# A minibinder for the helical face of an oxidoreductase

The surface this binder covers is formed by the last helix of the target, the short tail that follows it, and the end of a neighboring helix. It is largely nonpolar, with charged residues around the rim. The target is an NAD(P)H-dependent oxidoreductase from Xanthomonadales, or possibly one domain of it.

Target sequence: MRPRLLIVHHSHGWRTRKMAEVMAAAAEATDAVDVVSLGASDANIEDVLAADGYLIGSPETFGSMSGLIKDFFERIYYPAQDRVTGRPYALFVCAGNDGSGAIASMQRVARGLGWKEVQAPVLAHSDEVELRLRDCEQLGAGMALGLSMGIF

Starting minibinder, 67 residues: MRVRLRVRFGGRVYEYSLDPNDPEVERKIEALYKAYTVLLSIYGTPEELEEFKRNYREFVRRIEEAR

Predicted complex (target, then binder):
Amino acid sequence: MRPRLLIVHHSHGWRTRKMAEVMAAAAEATDAVDVVSLGASDANIEDVLAADGYLIGSPETFGSMSGLIKDFFERIYYPAQDRVTGRPYALFVCAGNDGSGAIASMQRVARGLGWKEVQAPVLAHSDEVELRLRDCEQLGAGMALGLSMGIF
Amino acid sequence: MRVRLRVRFGGRVYEYSLDPNDPEVERKIEALYKAYTVLLSIYGTPEELEEFKRNYREFVRRIEEAR
Repeated sequence: MRPRLLIVHHSHGWRTRKMAEVMAAAAEATDAVDVVSLGASDANIEDVLAADGYLIGSPETFGSMSGLIKDFFERIYYPAQDRVTGRPYALFVCAGNDGSGAIASMQRVARGLGWKEVQAPVLAHSDEVELRLRDCEQLGAGMALGLSMGIF
Repeated sequence: MRVRLRVRFGGRVYEYSLDPNDPEVERKIEALYKAYTVLLSIYGTPEELEEFKRNYREFVRRIEEAR
């Protein structure tokens, strides 16, 4: 049975969405996993429980993850607690500045869920998204290949 | 006609294949190299990583010959 990779993302405009699309396409191209890519408001606890690994993407908004990604975590946190321990995840962020606040805030929630960070985040500055799409391909393919091999 | 790449990990062999005439083949083979290199550097043995690098070089050569 093929592992399932869940990509949850929110984008103020096109940037974070493009990163998610590239990751999804790269993961699908491996033919190693089933990919489910959802906007944050469309993703729910059933999606989280069914997935073997996660990619979570957000712009940095006011020094933190976006409100809709925060809302996703709030909706799934307690229902998922103790049920998703050890599952692999990685992050992607689009930011006009540092992006470290969005990364840190999402890592804190993931740590509470017991998720395991298995690859470094992809950070794209707002004016450099297209330069980072190769990193997005690497992250998407890496998550898919790692899940299929049971390497994480 | 698809070309195969073999990757050994944990006593098992995983195969991936690509169409050498895929218009995005060069981007895809670069992404595979980077993804497997990172994964095997963290989780694999030095022998598994080196075998992957040898197999990847032959894989790229075969892709180029088939185009």

All structures and binding effects here are inferred by computation, not observed in experiments.

The binder lays its first helix along target A141, G142, L145 and G146, while its first two strands reach target M149 and I151. Each round tests one or two replacements in the binder against the baseline, the best design up to that point.

## The binder's first helix

Round 1 combines E30K and L39K. Binder E30 forms a salt bridge with target R134, and binder L39 rests against target G142, L145, G146, I151 and F152. The predicted effect on affinity is a decline from the baseline. No reliable pose emerges, and the pair is dropped. One lysine would face a like charge and the other would bring charge into a nonpolar patch, so either could be responsible.

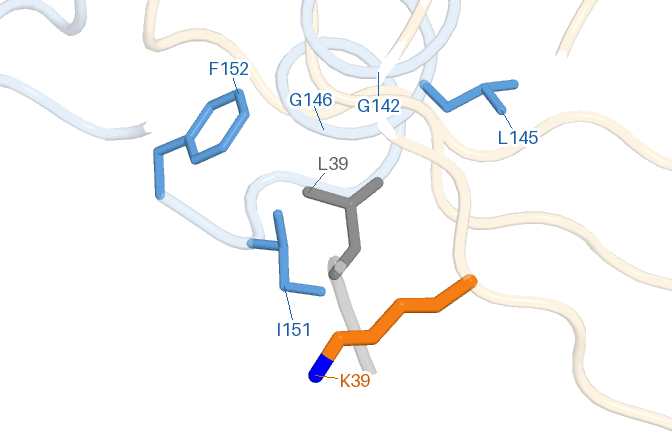
L39K laid onto the earlier pose beside target G142, L145, G146, I151 and F152, with the old side chain gray, the new one orange and target residues blue. These views use one predicted model apiece and draw its polar contacts as dashes; the discussion ignores those that don't recur across predictions.

Round 2 pairs E30W, again at the salt bridge, with Y43F, where the tyrosine lies against target I151 and F152. This variant is expected to bind much less tightly than the baseline. Its placement is uncertain, and it is discarded. Tryptophan cannot pair with a charge as glutamate does, and phenylalanine lacks the hydroxyl, but the two effects cannot be separated.

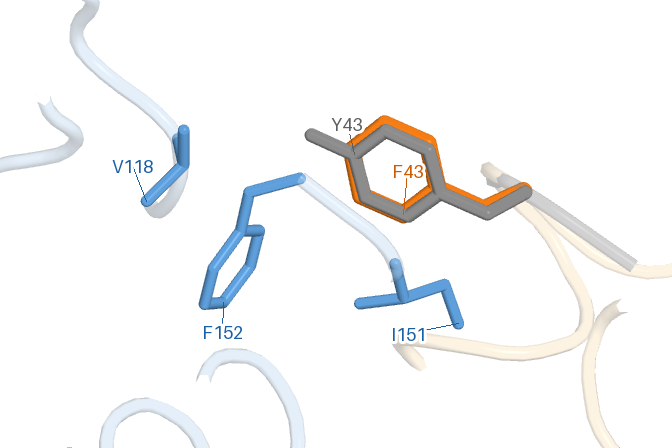
Y43F laid onto the earlier pose near target V118, I151 and F152.

Round 3 tries Y36F, at a ring that contacts target L145 and M149. If it is introduced, the computed verdict for binding is improvement, so it enters the baseline. F36 keeps both partners, although binder Y16 loses touch with target T30. Leucine and methionine side chains offer a hydroxyl little, so removing it probably makes the ring easier to bury.

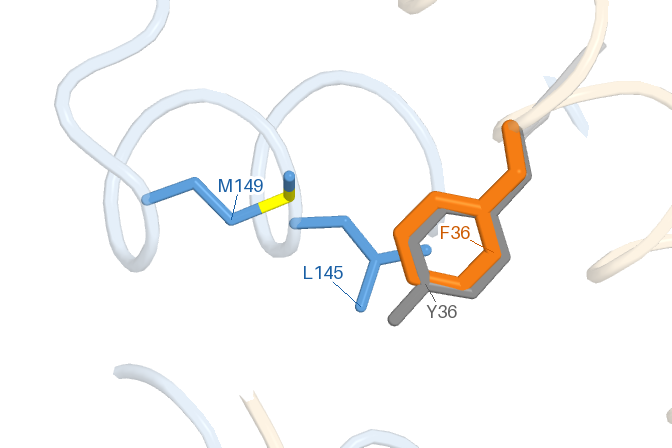
Y36F with target L145 and M149.

## Around the target's methionine and tail

Round 4 joins Y14M with F36Y, which restores tyrosine against target L145 and M149. Binder Y14, on the second strand, leans on M149 and hydrogen bonds to its backbone. In simulations of the complex, the variant is predicted to bind far less favorably than the baseline. It finds no dependable pose and is not kept. The reversal presumably gives back the previous gain, but the starting design has a defined interface with Y36, which casts suspicion on M14 too.

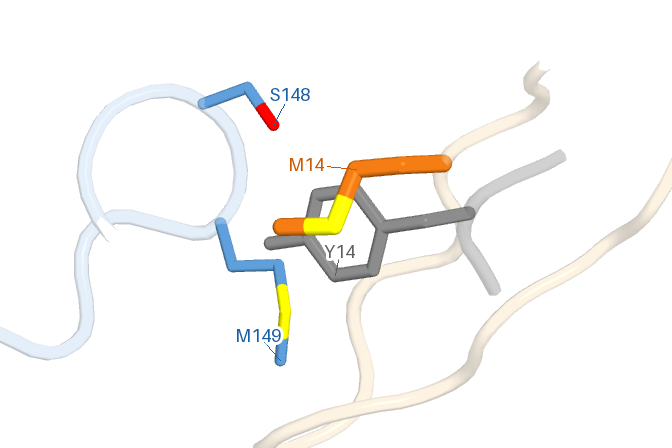
Y14M near target S148 and M149.

Round 5 makes the single replacement Y43I, at the ring beside target I151 and F152. The affinity forecast is a steep decline, and Y43 stays. The complex cannot be modelled with confidence. A short, branched isoleucine may lack the reach and flat face that tyrosine presents to the tail.

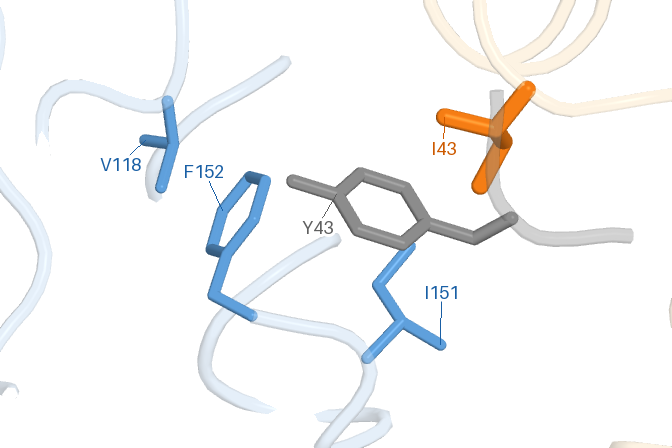
Y43I near target V118, I151 and F152.

Round 6 tests Y14N, at the tyrosine that both packs against and hydrogen bonds to target M149. The variant is expected to bind less tightly than the baseline, which stands. N14 still touches M149, but the hydrogen bond disappears and the binder shifts. Asparagine can form such bonds, yet is probably too short to stand in for the ring.

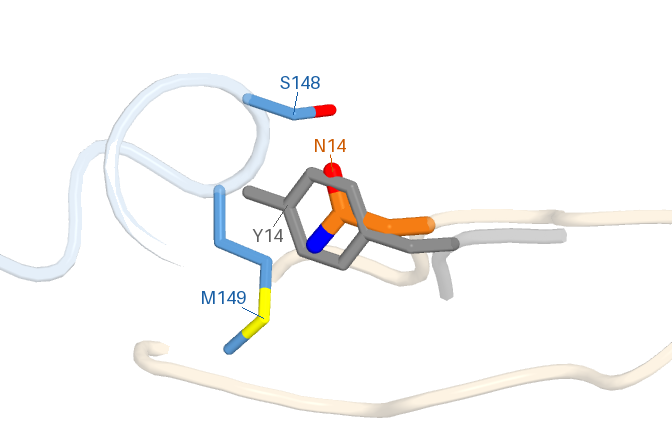
Y14N with target S148 and M149.

Round 7 couples V7I with Y14Q. Binder V7, on the first strand, only grazes target M149, the partner of Y14. With both introduced, the predicted verdict is severe impairment. No trustworthy pose results, and neither is retained. Losing Y14 fits the earlier declines, though the larger I7 may also contribute.

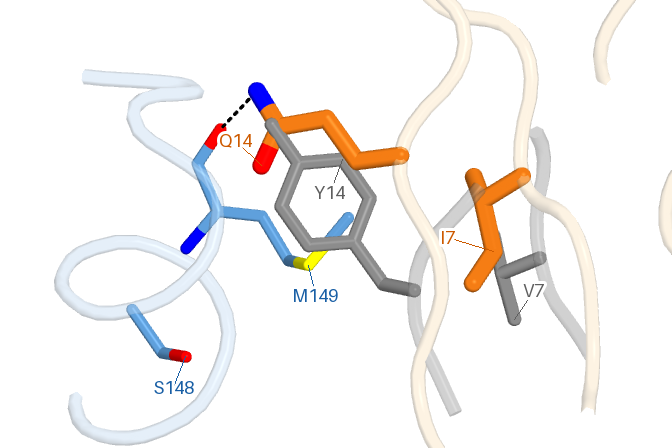
Y14Q and V7I near target S148 and M149.

Round 8 brings together F36A and L39Y. Binder F36 covers target L145 and M149, while L39 meets G142, L145, I151 and F152. The modelled variant binds far less favorably than the baseline. Its position on the target is unresolved, and it is set aside. Alanine could leave a gap and tyrosine could crowd the target helix, but neither is tested alone.

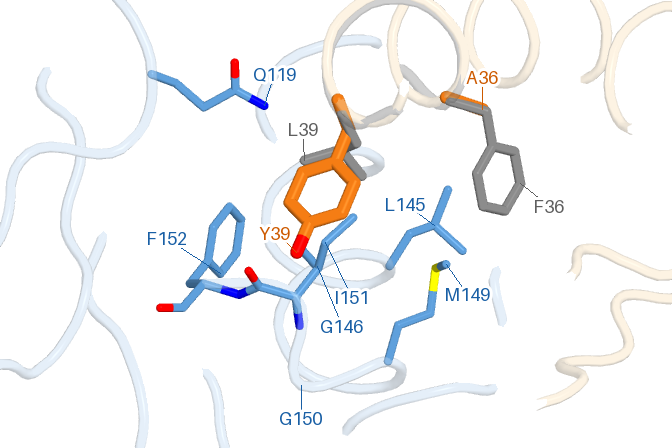
L39Y and F36A laid onto the earlier pose near target L145, G146, M149, I151 and F152.

Round 9 tries Y14L, another replacement for the tyrosine bonded to target M149. Computed affinity declines, so Y14 remains. L14 touches M149 without the hydrogen bond, and binder R12 now bonds to that backbone instead. Neither a nonpolar side chain nor a substitute bond appears to make up for the tyrosine, which suggests that its size and shape matter.

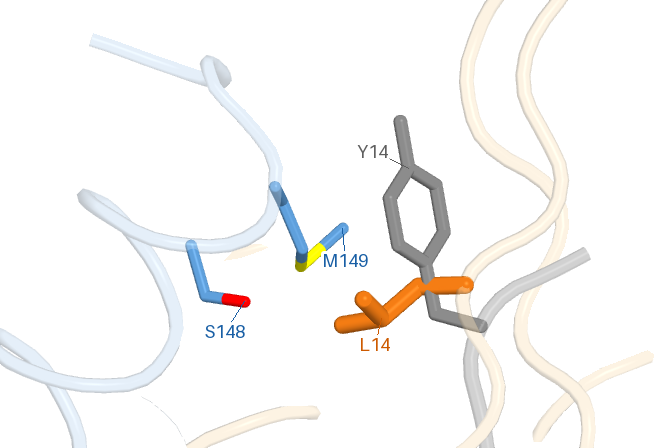
Y14L with target S148 and M149.

## Along the target helix and its borders

Round 10 introduces L40V, at a leucine that only brushes target I151. This variant is expected to bind more tightly, and it becomes the baseline.

V40 has no lasting contact with the target, but the binder settles differently. Binder Y14 gains contact with target I151, Y16 with M149, and R27 with A29. Meanwhile binder F9 leaves M149, and the hydrogen bonds from Y14 to M149 and from Y16 to target S148 are lost. The smaller side chain may allow a better overall seating, in which the Y14 bond is apparently dispensable.

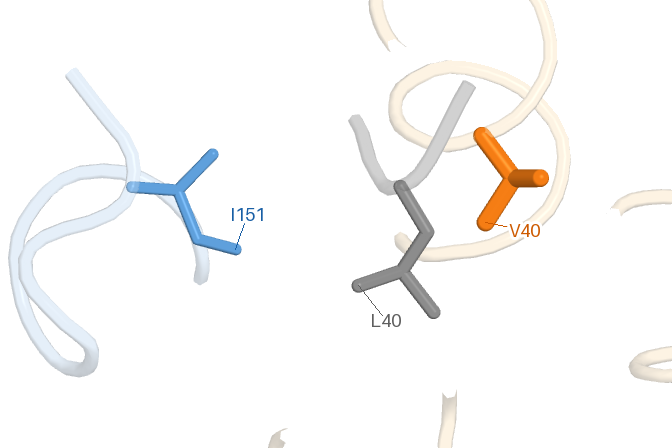
L40V near target I151.

Round 11 tests L32F, where the leucine now makes only glancing contact with target L145. If it is introduced, binding is expected to be heavily impaired, so L32 stays. F32 does pack against L145, binder F36 reaches target I151, and R12 bonds to the G150 backbone. However, binder K28 parts from target D31, and A31 from target A29 and T30. The bulky ring may lever the binder off the neighboring helix.

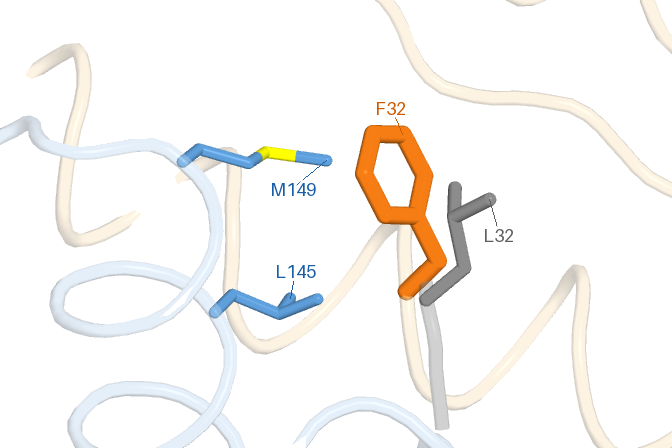
L32F with target L145 and M149.

Round 12 combines I42R and I63V. Binder I42 touches Q119 in a target loop, while I63, on the second helix, has no regular target contact. In simulations, the variant is predicted to bind more favorably than the baseline, and both replacements carry forward. R42 packs against target V118 and Q119 and hydrogen bonds to the V118 backbone, whereas V63 stays out of contact. Arginine's length and hydrogen bond donors suit an exposed loop, making it the likelier contributor, though it is not tested separately.

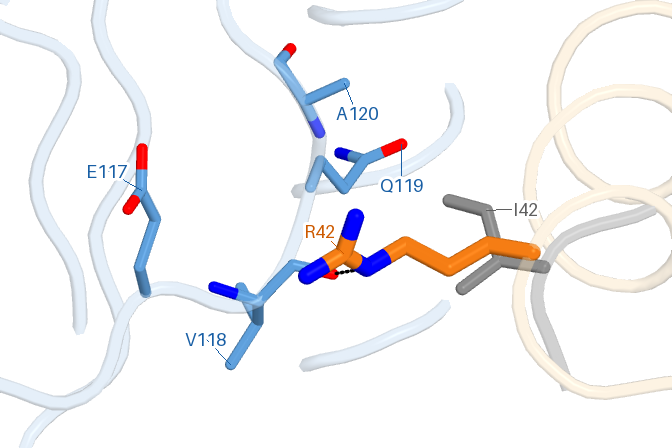
I42R with target E117, V118, Q119 and A120.

Round 13 makes F36L, at the ring spanning target L145 and M149. The predicted change in affinity is a sharp decline, and F36 is kept. L36 holds only M149. Binder L32 picks up L145 and Y14 touches target G150, but binder A31 loses target A29, K34 loses E137 and Q138, and D22 approaches the like charge of target D31. Leucine seems too small to bridge both partners and maintain the seating.

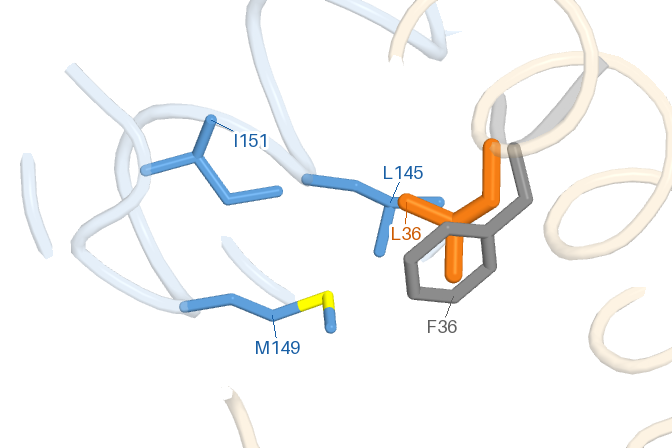
F36L with target L145, M149 and I151.

Round 14 pairs A35G with N55D. Binder A35 sits against target A141 and L145, and N55, on the second helix, makes no consistent target contact. The variant is expected to bind more tightly than the baseline, and both replacements are adopted.

G35 lightly skims target Q138, A141, G142 and L145. Binder L32 and Y16 now pack against L145, and Y16 hydrogen bonds to the backbone of target T30. Glycine usually costs helix stability, but here it may let the helices nestle closer. D55 makes no steady contact, yet an indirect contribution cannot be excluded.

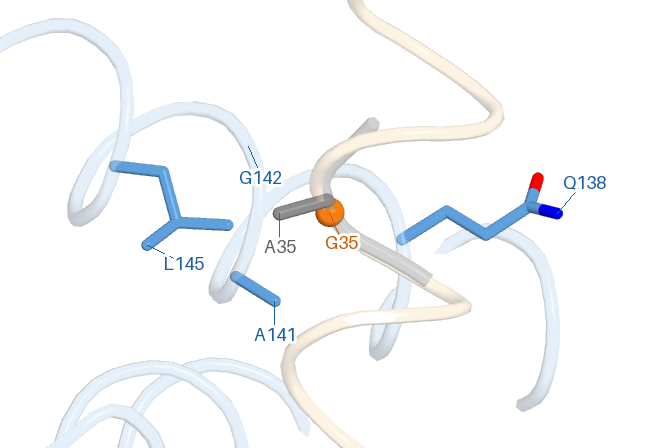
A35G with target Q138, A141, G142 and L145.

Round 15 joins Y14A and L39F. Binder Y14 now lies against target M149 and I151, and L39 against G142, L145 and F152. With these introduced, the modelled verdict is major impairment, leaving the baseline unchanged. A14 retains only M149. F39 adds G146 and I151, but binder Y43 loses F152. Removal of the Y14 ring, crowding by F39, or both could explain the result.

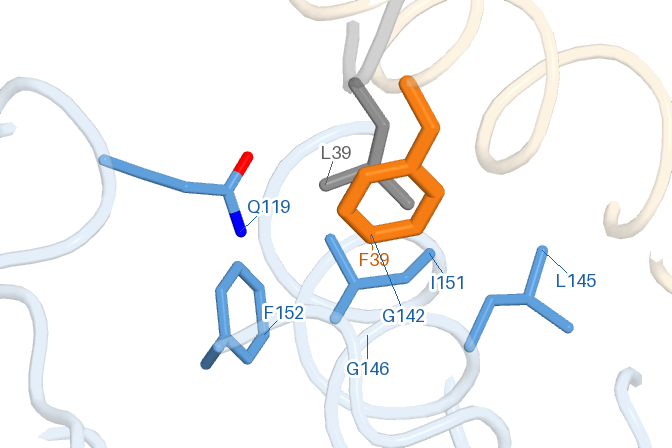
L39F with target G142, L145, G146, I151 and F152.

Round 16 tries F9E with E15N. Binder F9 rests on target I151, while E15 scarcely reaches M149. The simulated variant is predicted to bind far less favorably than the baseline. It has no credible pose and is dropped. A charge beside the nonpolar I151 is a plausible cause, though N15 may share the responsibility.

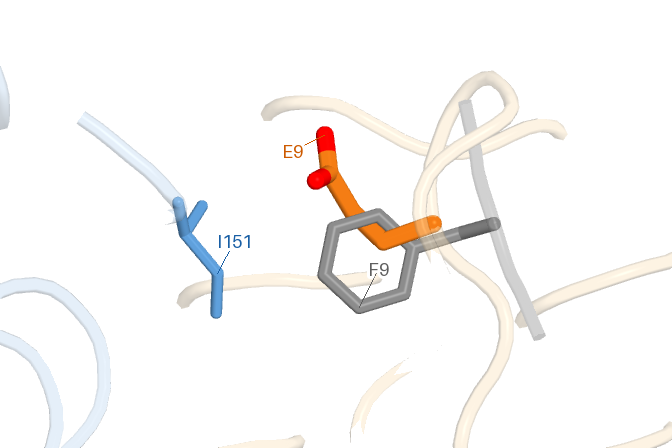
F9E laid onto the earlier pose near target I151.

## The assembled interface

The best design is the one from round 14, carrying A35G, Y36F, L40V, I42R, N55D and I63V. It is predicted to bind far better than the start, with a confidently modelled interface.

Final sequence: MRVRLRVRFGGRVYEYSLDPNDPEVERKIEALYKGFTVLVSRYGTPEELEEFKRDYREFVRRVEEAR

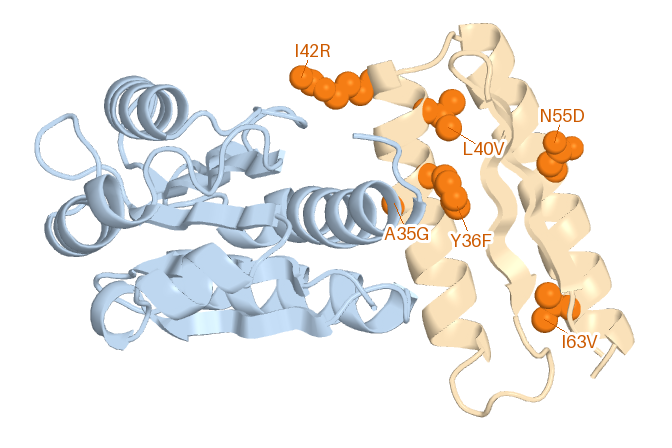
The whole final complex, with the target pale blue, the binder pale orange and side chains that differ from the start as orange spheres.

The predictions favor close nonpolar coverage of target L145, M149, I151 and F152. On the binder, phenylalanine suits position 36 better than tyrosine or leucine, and tyrosine is preferred at 14 and 43. F9 and L39 complete the patch, although their alternatives appear only in pairs. Nearby, the models favor modest side chains: leucine at 32, valine at 40 and, with the same caveat about pairing, glycine at 35.

Polar contacts belong at the rim in the final model. Binder R42 and Y43 hydrogen bond to the backbone of target V118, and Y16 to that of T30, while binder K28 and K34 form salt bridges with target D31 and E137. The predictions argue against shrinking the rings at 14, 36 and 43 or adding bulk at 32 and, less certainly, against enlarging L39 or placing charge at 9 or 39.